The target is an ArsR family transcription regulator from Lactobacillaceae, possibly a single domain of it.

Target sequence: MENEMDHEMIVKRLAELMPPTDELSRITAIFKALGDPTRARIIYALAVSKLSVGELATGLALTQSNVSHQLTVLKQLKLVVGTRNGRNVHYQLADKHIISIFQQVAAHAEEADN

Starting minibinder: MTEAEQLVESILETARDMMPPGKSEEEFKKKAMDMAEDPIEIAEDPEDKALMKRVKALVEERLNQ

All structures and binding changes described here are computational predictions, and none has been checked by experiment.

## Position 42

The first variant puts leucine in place of Ile42, which sits in the binder's second helix against the target's Ser68, Leu71 and Tyr91. It underperforms the starting design in silico and cannot be placed reliably on the target. Leucine is just as hydrophobic but branches farther from the backbone, so shape may matter here. The starting design remains the current lead.

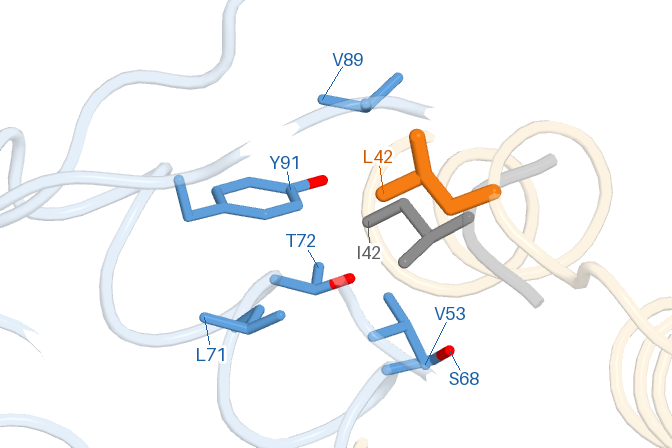
Leucine in place of Ile42 near the target's Ser68, Leu71 and Tyr91, with the old side chain gray, the new one orange and target residues blue. In every panel, a dashed line is a polar contact in that particular model; the description keeps to bonds found in a majority of the models.

## Positions 17, 42 and 44

Leucine at binder position 42 now comes with glutamate in place of Asp17 and arginine in place of Glu44. Asp17, in the first helix, forms a salt bridge with the target's Lys32. Glu44, in a loop, touches the target's Val53 and hydrogen-bonds with Gly54 and Gln64. Predicted binding is reduced, and the binding mode is uncertain. The leucine already hurts alone, so the other mutations cannot be judged.

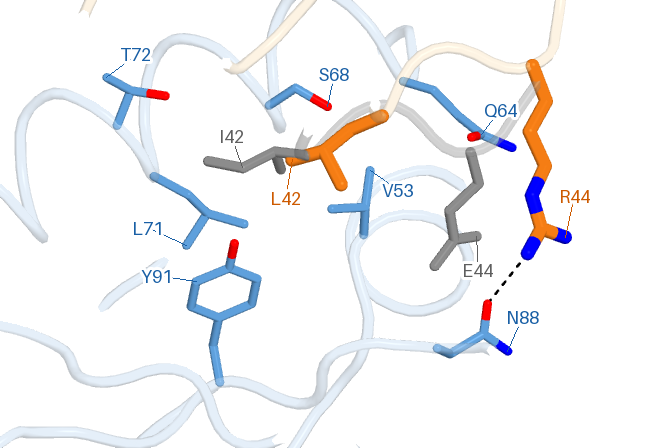
Leucine in place of Ile42 and arginine in place of Glu44, with the target's Val53, Gln64, Leu71 and Tyr91.

## Position 44

This variant has only tryptophan in place of Glu44, the binder residue that hydrogen-bonds to the backbone of the target's Gly54. The mutation is expected to hurt, and no dependable complex emerges. A bulky, uncharged ring is probably a poor substitute for a carboxylate that accepts a backbone hydrogen bond.

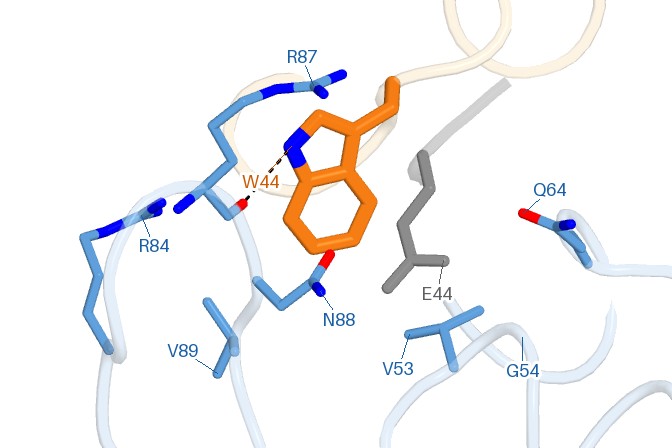
Tryptophan in place of Glu44, near the target's Val53, Gly54 and Gln64.

## Position 48

Next comes asparagine in place of Asp48, which lies in the binder's third helix, touching the target's Gln64 and hydrogen-bonding to Ser65. Predicted binding is essentially unchanged. Asn48 bonds to the target's Ser68 and the backbone of Gln64 and Ser65, while some contacts elsewhere lapse, including the salt bridge from binder Asp38 to target Lys75. The charge at 48 seems dispensable, but the starting design stays the lead.

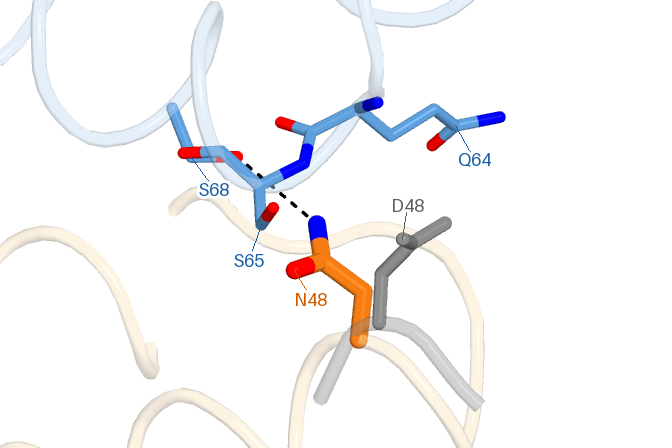
Asparagine in place of Asp48, with the target's Gln64, Ser65 and Ser68.

## Positions 7, 10 and 18

The binder's first helix receives serine in place of Leu7, histidine in place of Ser10 and serine in place of Met18. Leu7 and Ser10 meet the target's His69, Ser10 through a hydrogen bond, and Met18 covers the target's Val73, Gln76 and Leu77. The variant comes out behind in the prediction, with its position on the target unresolved. Lost hydrophobic surface or crowding at His69 could be responsible, but the effects cannot be separated.

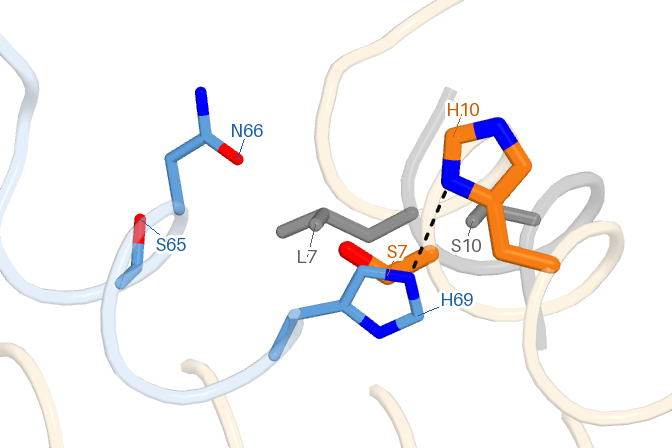
Serine in place of Leu7 and histidine in place of Ser10, near the target's Ser65, Asn66 and His69.

## Position 20

Here the binder has leucine in place of Pro20, a loop residue that only grazes the target's Ser25. The variant outperforms the current lead in silico by a wide margin and replaces it. Leu20 itself merely brushes the target's Asp22 and Ser25, so its contacts do not explain the gain. Farther away, binder Asp38 gains a hydrogen bond to target Thr72, and the backbone of binder Asp45 gains one to Gln64. Removing a rigid proline may let the binder settle differently.

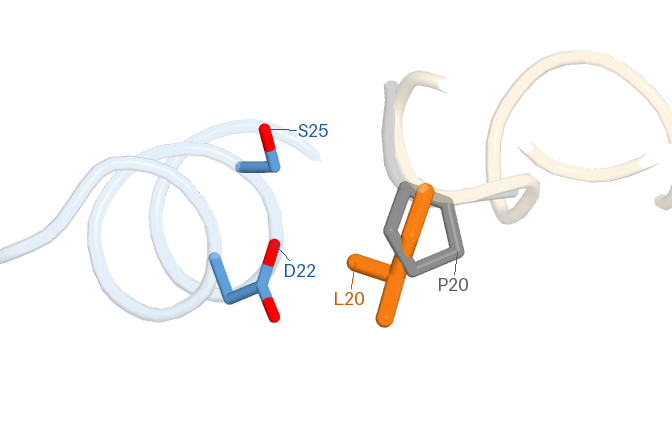
Leucine in place of Pro20, with the target's Asp22 and Ser25.

## Position 39

On the Leu20 lead, the next mutation is aspartate in place of Pro39. This proline, in the binder's second helix, rests against the target's Ser68, His69 and Thr72, with a backbone hydrogen bond to Ser68. Predicted binding is greatly improved, and the variant becomes the lead. Asp39 hydrogen-bonds to His69 and Thr72, and binder Met35 comes to lie against the target's Thr72 and Gln76, although the first helix gives up some contacts. A short carboxylate probably suits these polar neighbors, to which proline's ring offers no hydrogen bonds.

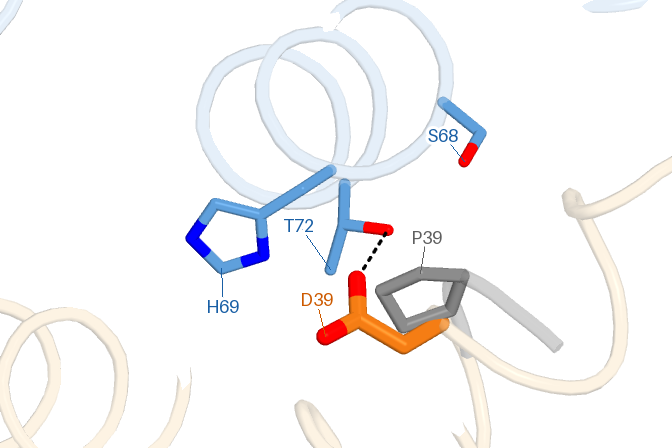
Aspartate in place of Pro39, with the target's Ser68, His69 and Thr72.

## Another side chain at position 44

This variant carries glutamine in place of Glu44, which in the current lead touches the target's Val53 and hydrogen-bonds to the backbone of both Val53 and Gly54. The change is expected to reduce affinity. Gln44 keeps the Gly54 bond and adds one to the target's Asn88, but loses the bond to Val53. Backbone NH groups near the start of a helix welcome negative charge, which may be why neither glutamine nor tryptophan matches glutamate.

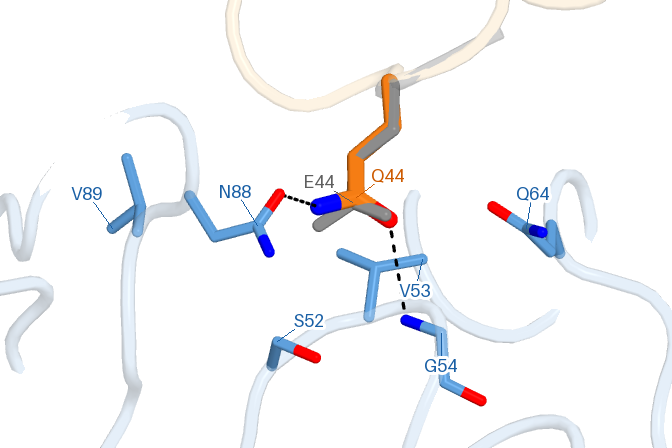
Glutamine in place of Glu44, with the target's Val53, Gly54 and Asn88.

## Positions 35, 38 and 39

The binder's second helix takes phenylalanine in place of Met35, proline in place of Asp38 and phenylalanine in place of Asp39. Met35 touches the target's Thr72, Val73 and Gln76. Asp38 forms a salt bridge with Lys75 and a hydrogen bond with Gln76, while Asp39 bonds to His69 and Thr72. The variant falls far behind in the prediction and has no trustworthy binding mode. Losing both carboxylates, adding bulky rings and disturbing the helix with proline could all contribute.

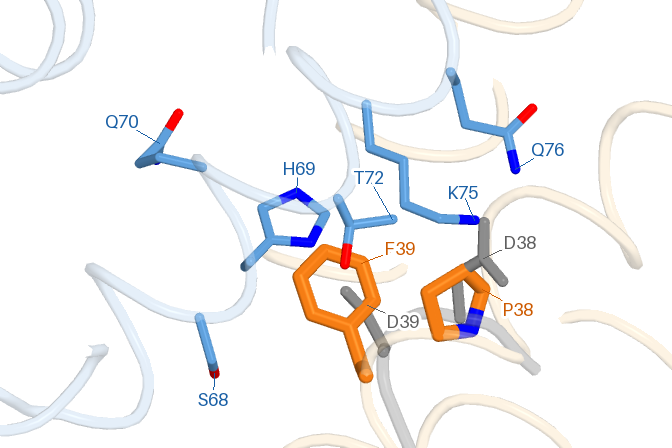
Proline in place of Asp38 and phenylalanine in place of Asp39, overlaid on the earlier design's pose beside the target's His69, Thr72, Lys75 and Gln76.

## Position 14

The binder's first helix now has valine in place of Thr14, which lies just within reach of the target's Val73. The variant performs about level with the lead in silico and is not kept. Val14 makes fuller contact with Val73, but binder Met35 loses touch with the target's Thr72. Either of these similarly shaped side chains seems acceptable.

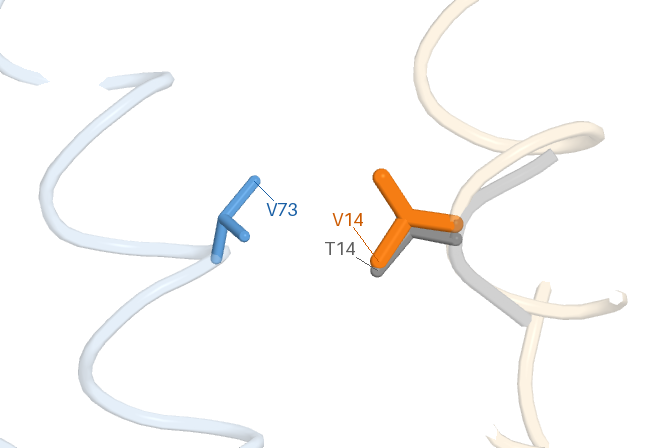
Valine in place of Thr14, beside the target's Val73.

## Another side chain at position 48

The next mutation is methionine in place of Asp48, which in the current lead rests against the target's Ser65. It is expected to hurt substantially. Met48 still touches Ser65, so the contacts offer little explanation. Since asparagine was tolerated in the starting design, methionine's length is a likelier problem than the missing charge.

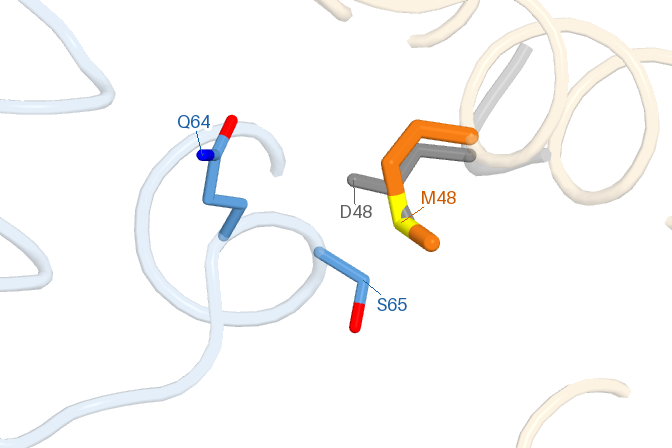
Methionine in place of Asp48, with the target's Gln64 and Ser65.

## Position 17

This variant puts asparagine in place of Asp17, the binder's salt-bridge partner for the target's Lys32. Predicted binding stays about the same, and the lead is retained. Asn17 still touches Lys32 but cannot pair with its charge. The bridge apparently adds little, as is common when water competes for both partners.

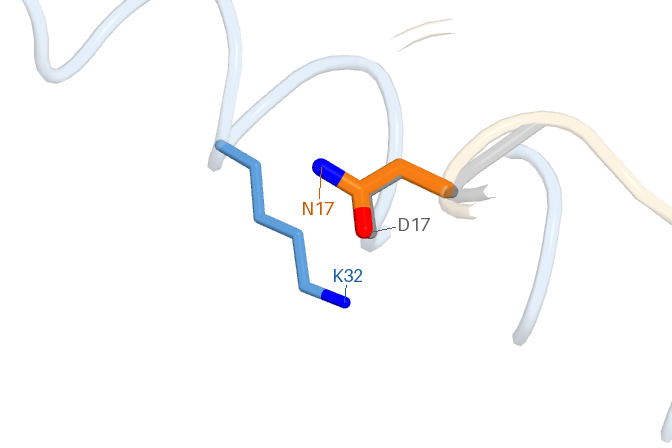
Asparagine in place of Asp17, beside the target's Lys32.

## Position 52

In the binder's third helix, the mutation is tyrosine in place of Met52, which leans on the target's Ser65. The variant underperforms in silico. Tyr52 trades that packing for a hydrogen bond to the Ser65 backbone, and binder Asp48 gains such a bond too. The rigid ring may fit less snugly than an aliphatic chain, a cost the added bonds would not repay.

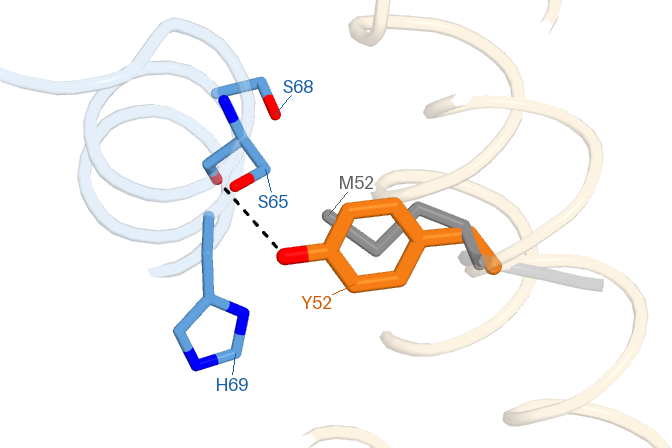
Tyrosine in place of Met52, near the target's Ser65, Ser68 and His69.

## Positions 21, 31 and 38

This variant combines tyrosine in place of Pro21, arginine in place of Lys31 and asparagine in place of Asp38. Pro21, in a binder loop, touches the target's Thr21. Lys31 and Asp38, in the second helix, hydrogen-bond to the target's Gln76, and Asp38 also contacts Thr72 and Lys75. Predicted binding is sharply reduced. Tyr21 extends to the target's Ser25, but Arg31 and Asn38 make only faint contact. The weakened polar network around Gln76 is a plausible cause, though no mutation can be singled out.

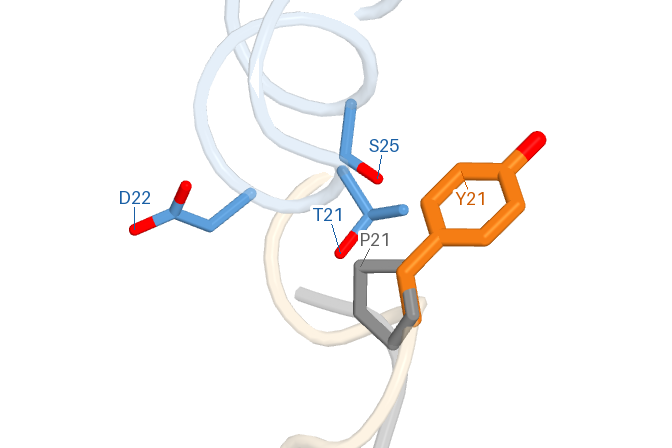
Tyrosine in place of Pro21, with the target's Thr21, Asp22 and Ser25.

## Another side chain at position 39

Next is histidine in place of Asp39, the binder residue that hydrogen-bonds to the target's His69 and Thr72. The mutation is expected to reduce affinity greatly. His39 keeps a bond to His69 but not to Thr72, and binder Met35 and Asp38 also lose their packing against Thr72. Together with the proline result, this suggests that the site prefers a compact side chain able to bond to both target residues.

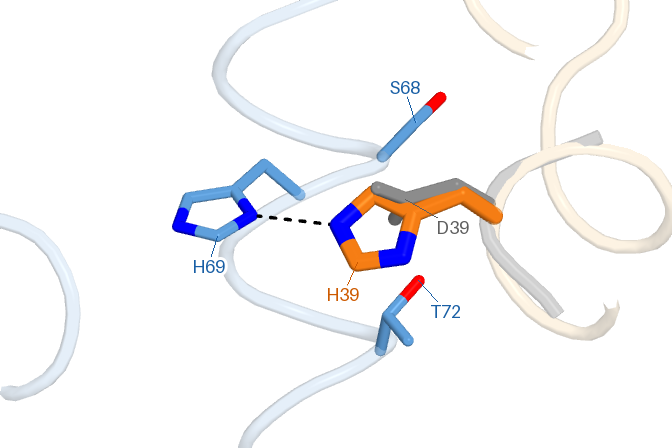
Histidine in place of Asp39, with the target's Ser68, His69 and Thr72.

## Position 31

The binder now carries tyrosine in place of Lys31, which donates a hydrogen bond to the target's Gln76. The variant comes out behind in the prediction. Tyr31 makes no lasting contact with the target, perhaps because a stiff ring cannot follow the path of a flexible lysine.

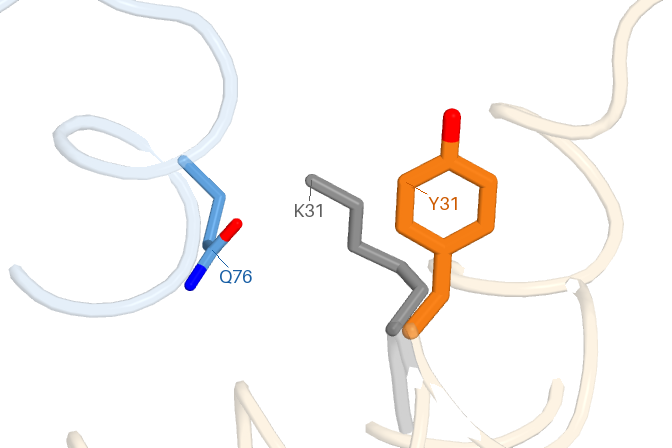
Tyrosine in place of Lys31, near the target's Gln76.

## Position 38

This variant has arginine in place of Asp38, the binder residue that touches the target's Thr72, pairs with Lys75 and hydrogen-bonds to Gln76. It underperforms heavily in silico. Arg38 only skims Thr72 and Gln76, and binder Lys31, Met35 and Glu44 lose contacts as well. A long, positive side chain beside Lys75 probably brings repulsion and crowding that unsettle the wider interface.

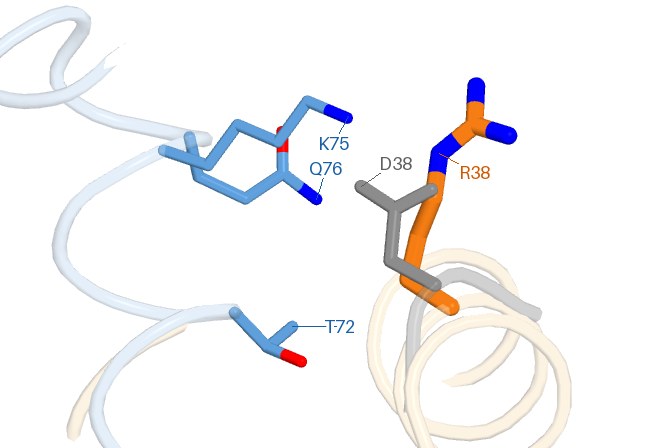
Arginine in place of Asp38, with the target's Thr72, Lys75 and Gln76.

## Positions 23, 48 and 52

Here the binder takes glutamine in place of Lys23, alanine in place of Asp48 and leucine in place of Met52. Lys23, in a loop, has no persistent contact with the target, while the other two rest against its Ser65. The combination is expected to enhance affinity and becomes the lead.

Gln23 stays clear of the target, Ala48 touches Gln64 and Ser65, and Leu52 keeps the Ser65 contact. Binder Glu3 and Ile11 regain contact with the target's Thr63 and His69, respectively, while the Lys31 bond to Gln76, the Met35 contact with Gln76 and the Asp38 bridge to Lys75 disappear. Compact side chains may let the third helix sit closer, but the credit belongs to the mutations as a group.

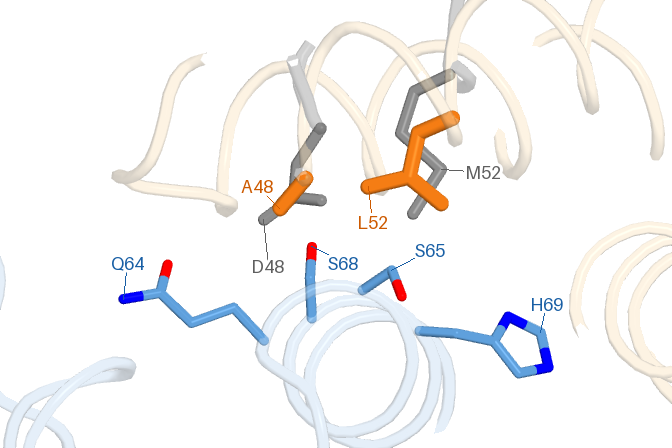
Alanine in place of Asp48 and leucine in place of Met52, with the target's Gln64, Ser65, Ser68 and His69.

## What the predictions favor

That last variant is the best overall, carrying Leu20, Gln23, Asp39, Ala48 and Leu52. Its predicted binding is far better than the starting design's, and its interface is modelled with confidence.

Final sequence: MTEAEQLVESILETARDMMLPGQSEEEFKKKAMDMAEDDIEIAEDPEAKALLKRVKALVEERLNQ

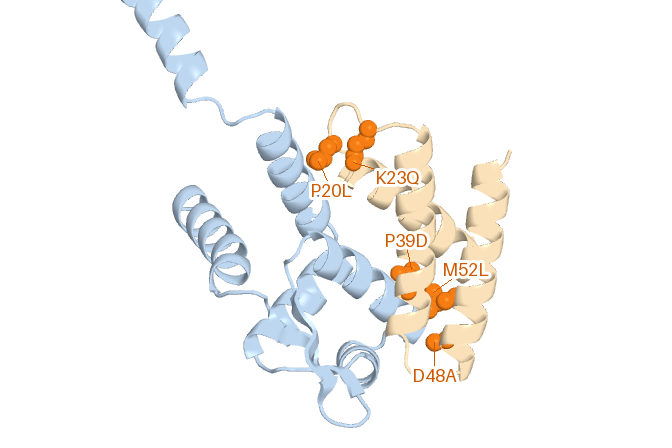
The final complex, with the target pale blue, the binder pale orange and the side chains that differ from the start shown as orange spheres.

The interface centers on the target's helix from Gln64 to Leu77. The predictions favor aspartate at binder position 39 to bond with His69 and Thr72, isoleucine at 42 against Ser68 and Leu71, and glutamate at 44 to meet the backbone at Gly54. Aspartate at 38 is preferred to arginine, although its salt bridge is not essential. Leu7, Ser10, Ile11, Met18 and Met35 line the same target helix, but none was varied alone.

Leucine is favored over proline at binder position 20, where it touches the target's Arg26 in the final model. Near the target's Ser65, the predictions favor a small residue at 48 and an aliphatic one at 52. Positions 14 and 17 tolerate conservative changes.

The choices to avoid are rings at 31, 39, 44 and 52, leucine at 42, a neutral amide at 44, a long positive side chain at 38 and methionine at 48. Against this target, close fit and well-placed carboxylates are predicted to matter more than added bulk.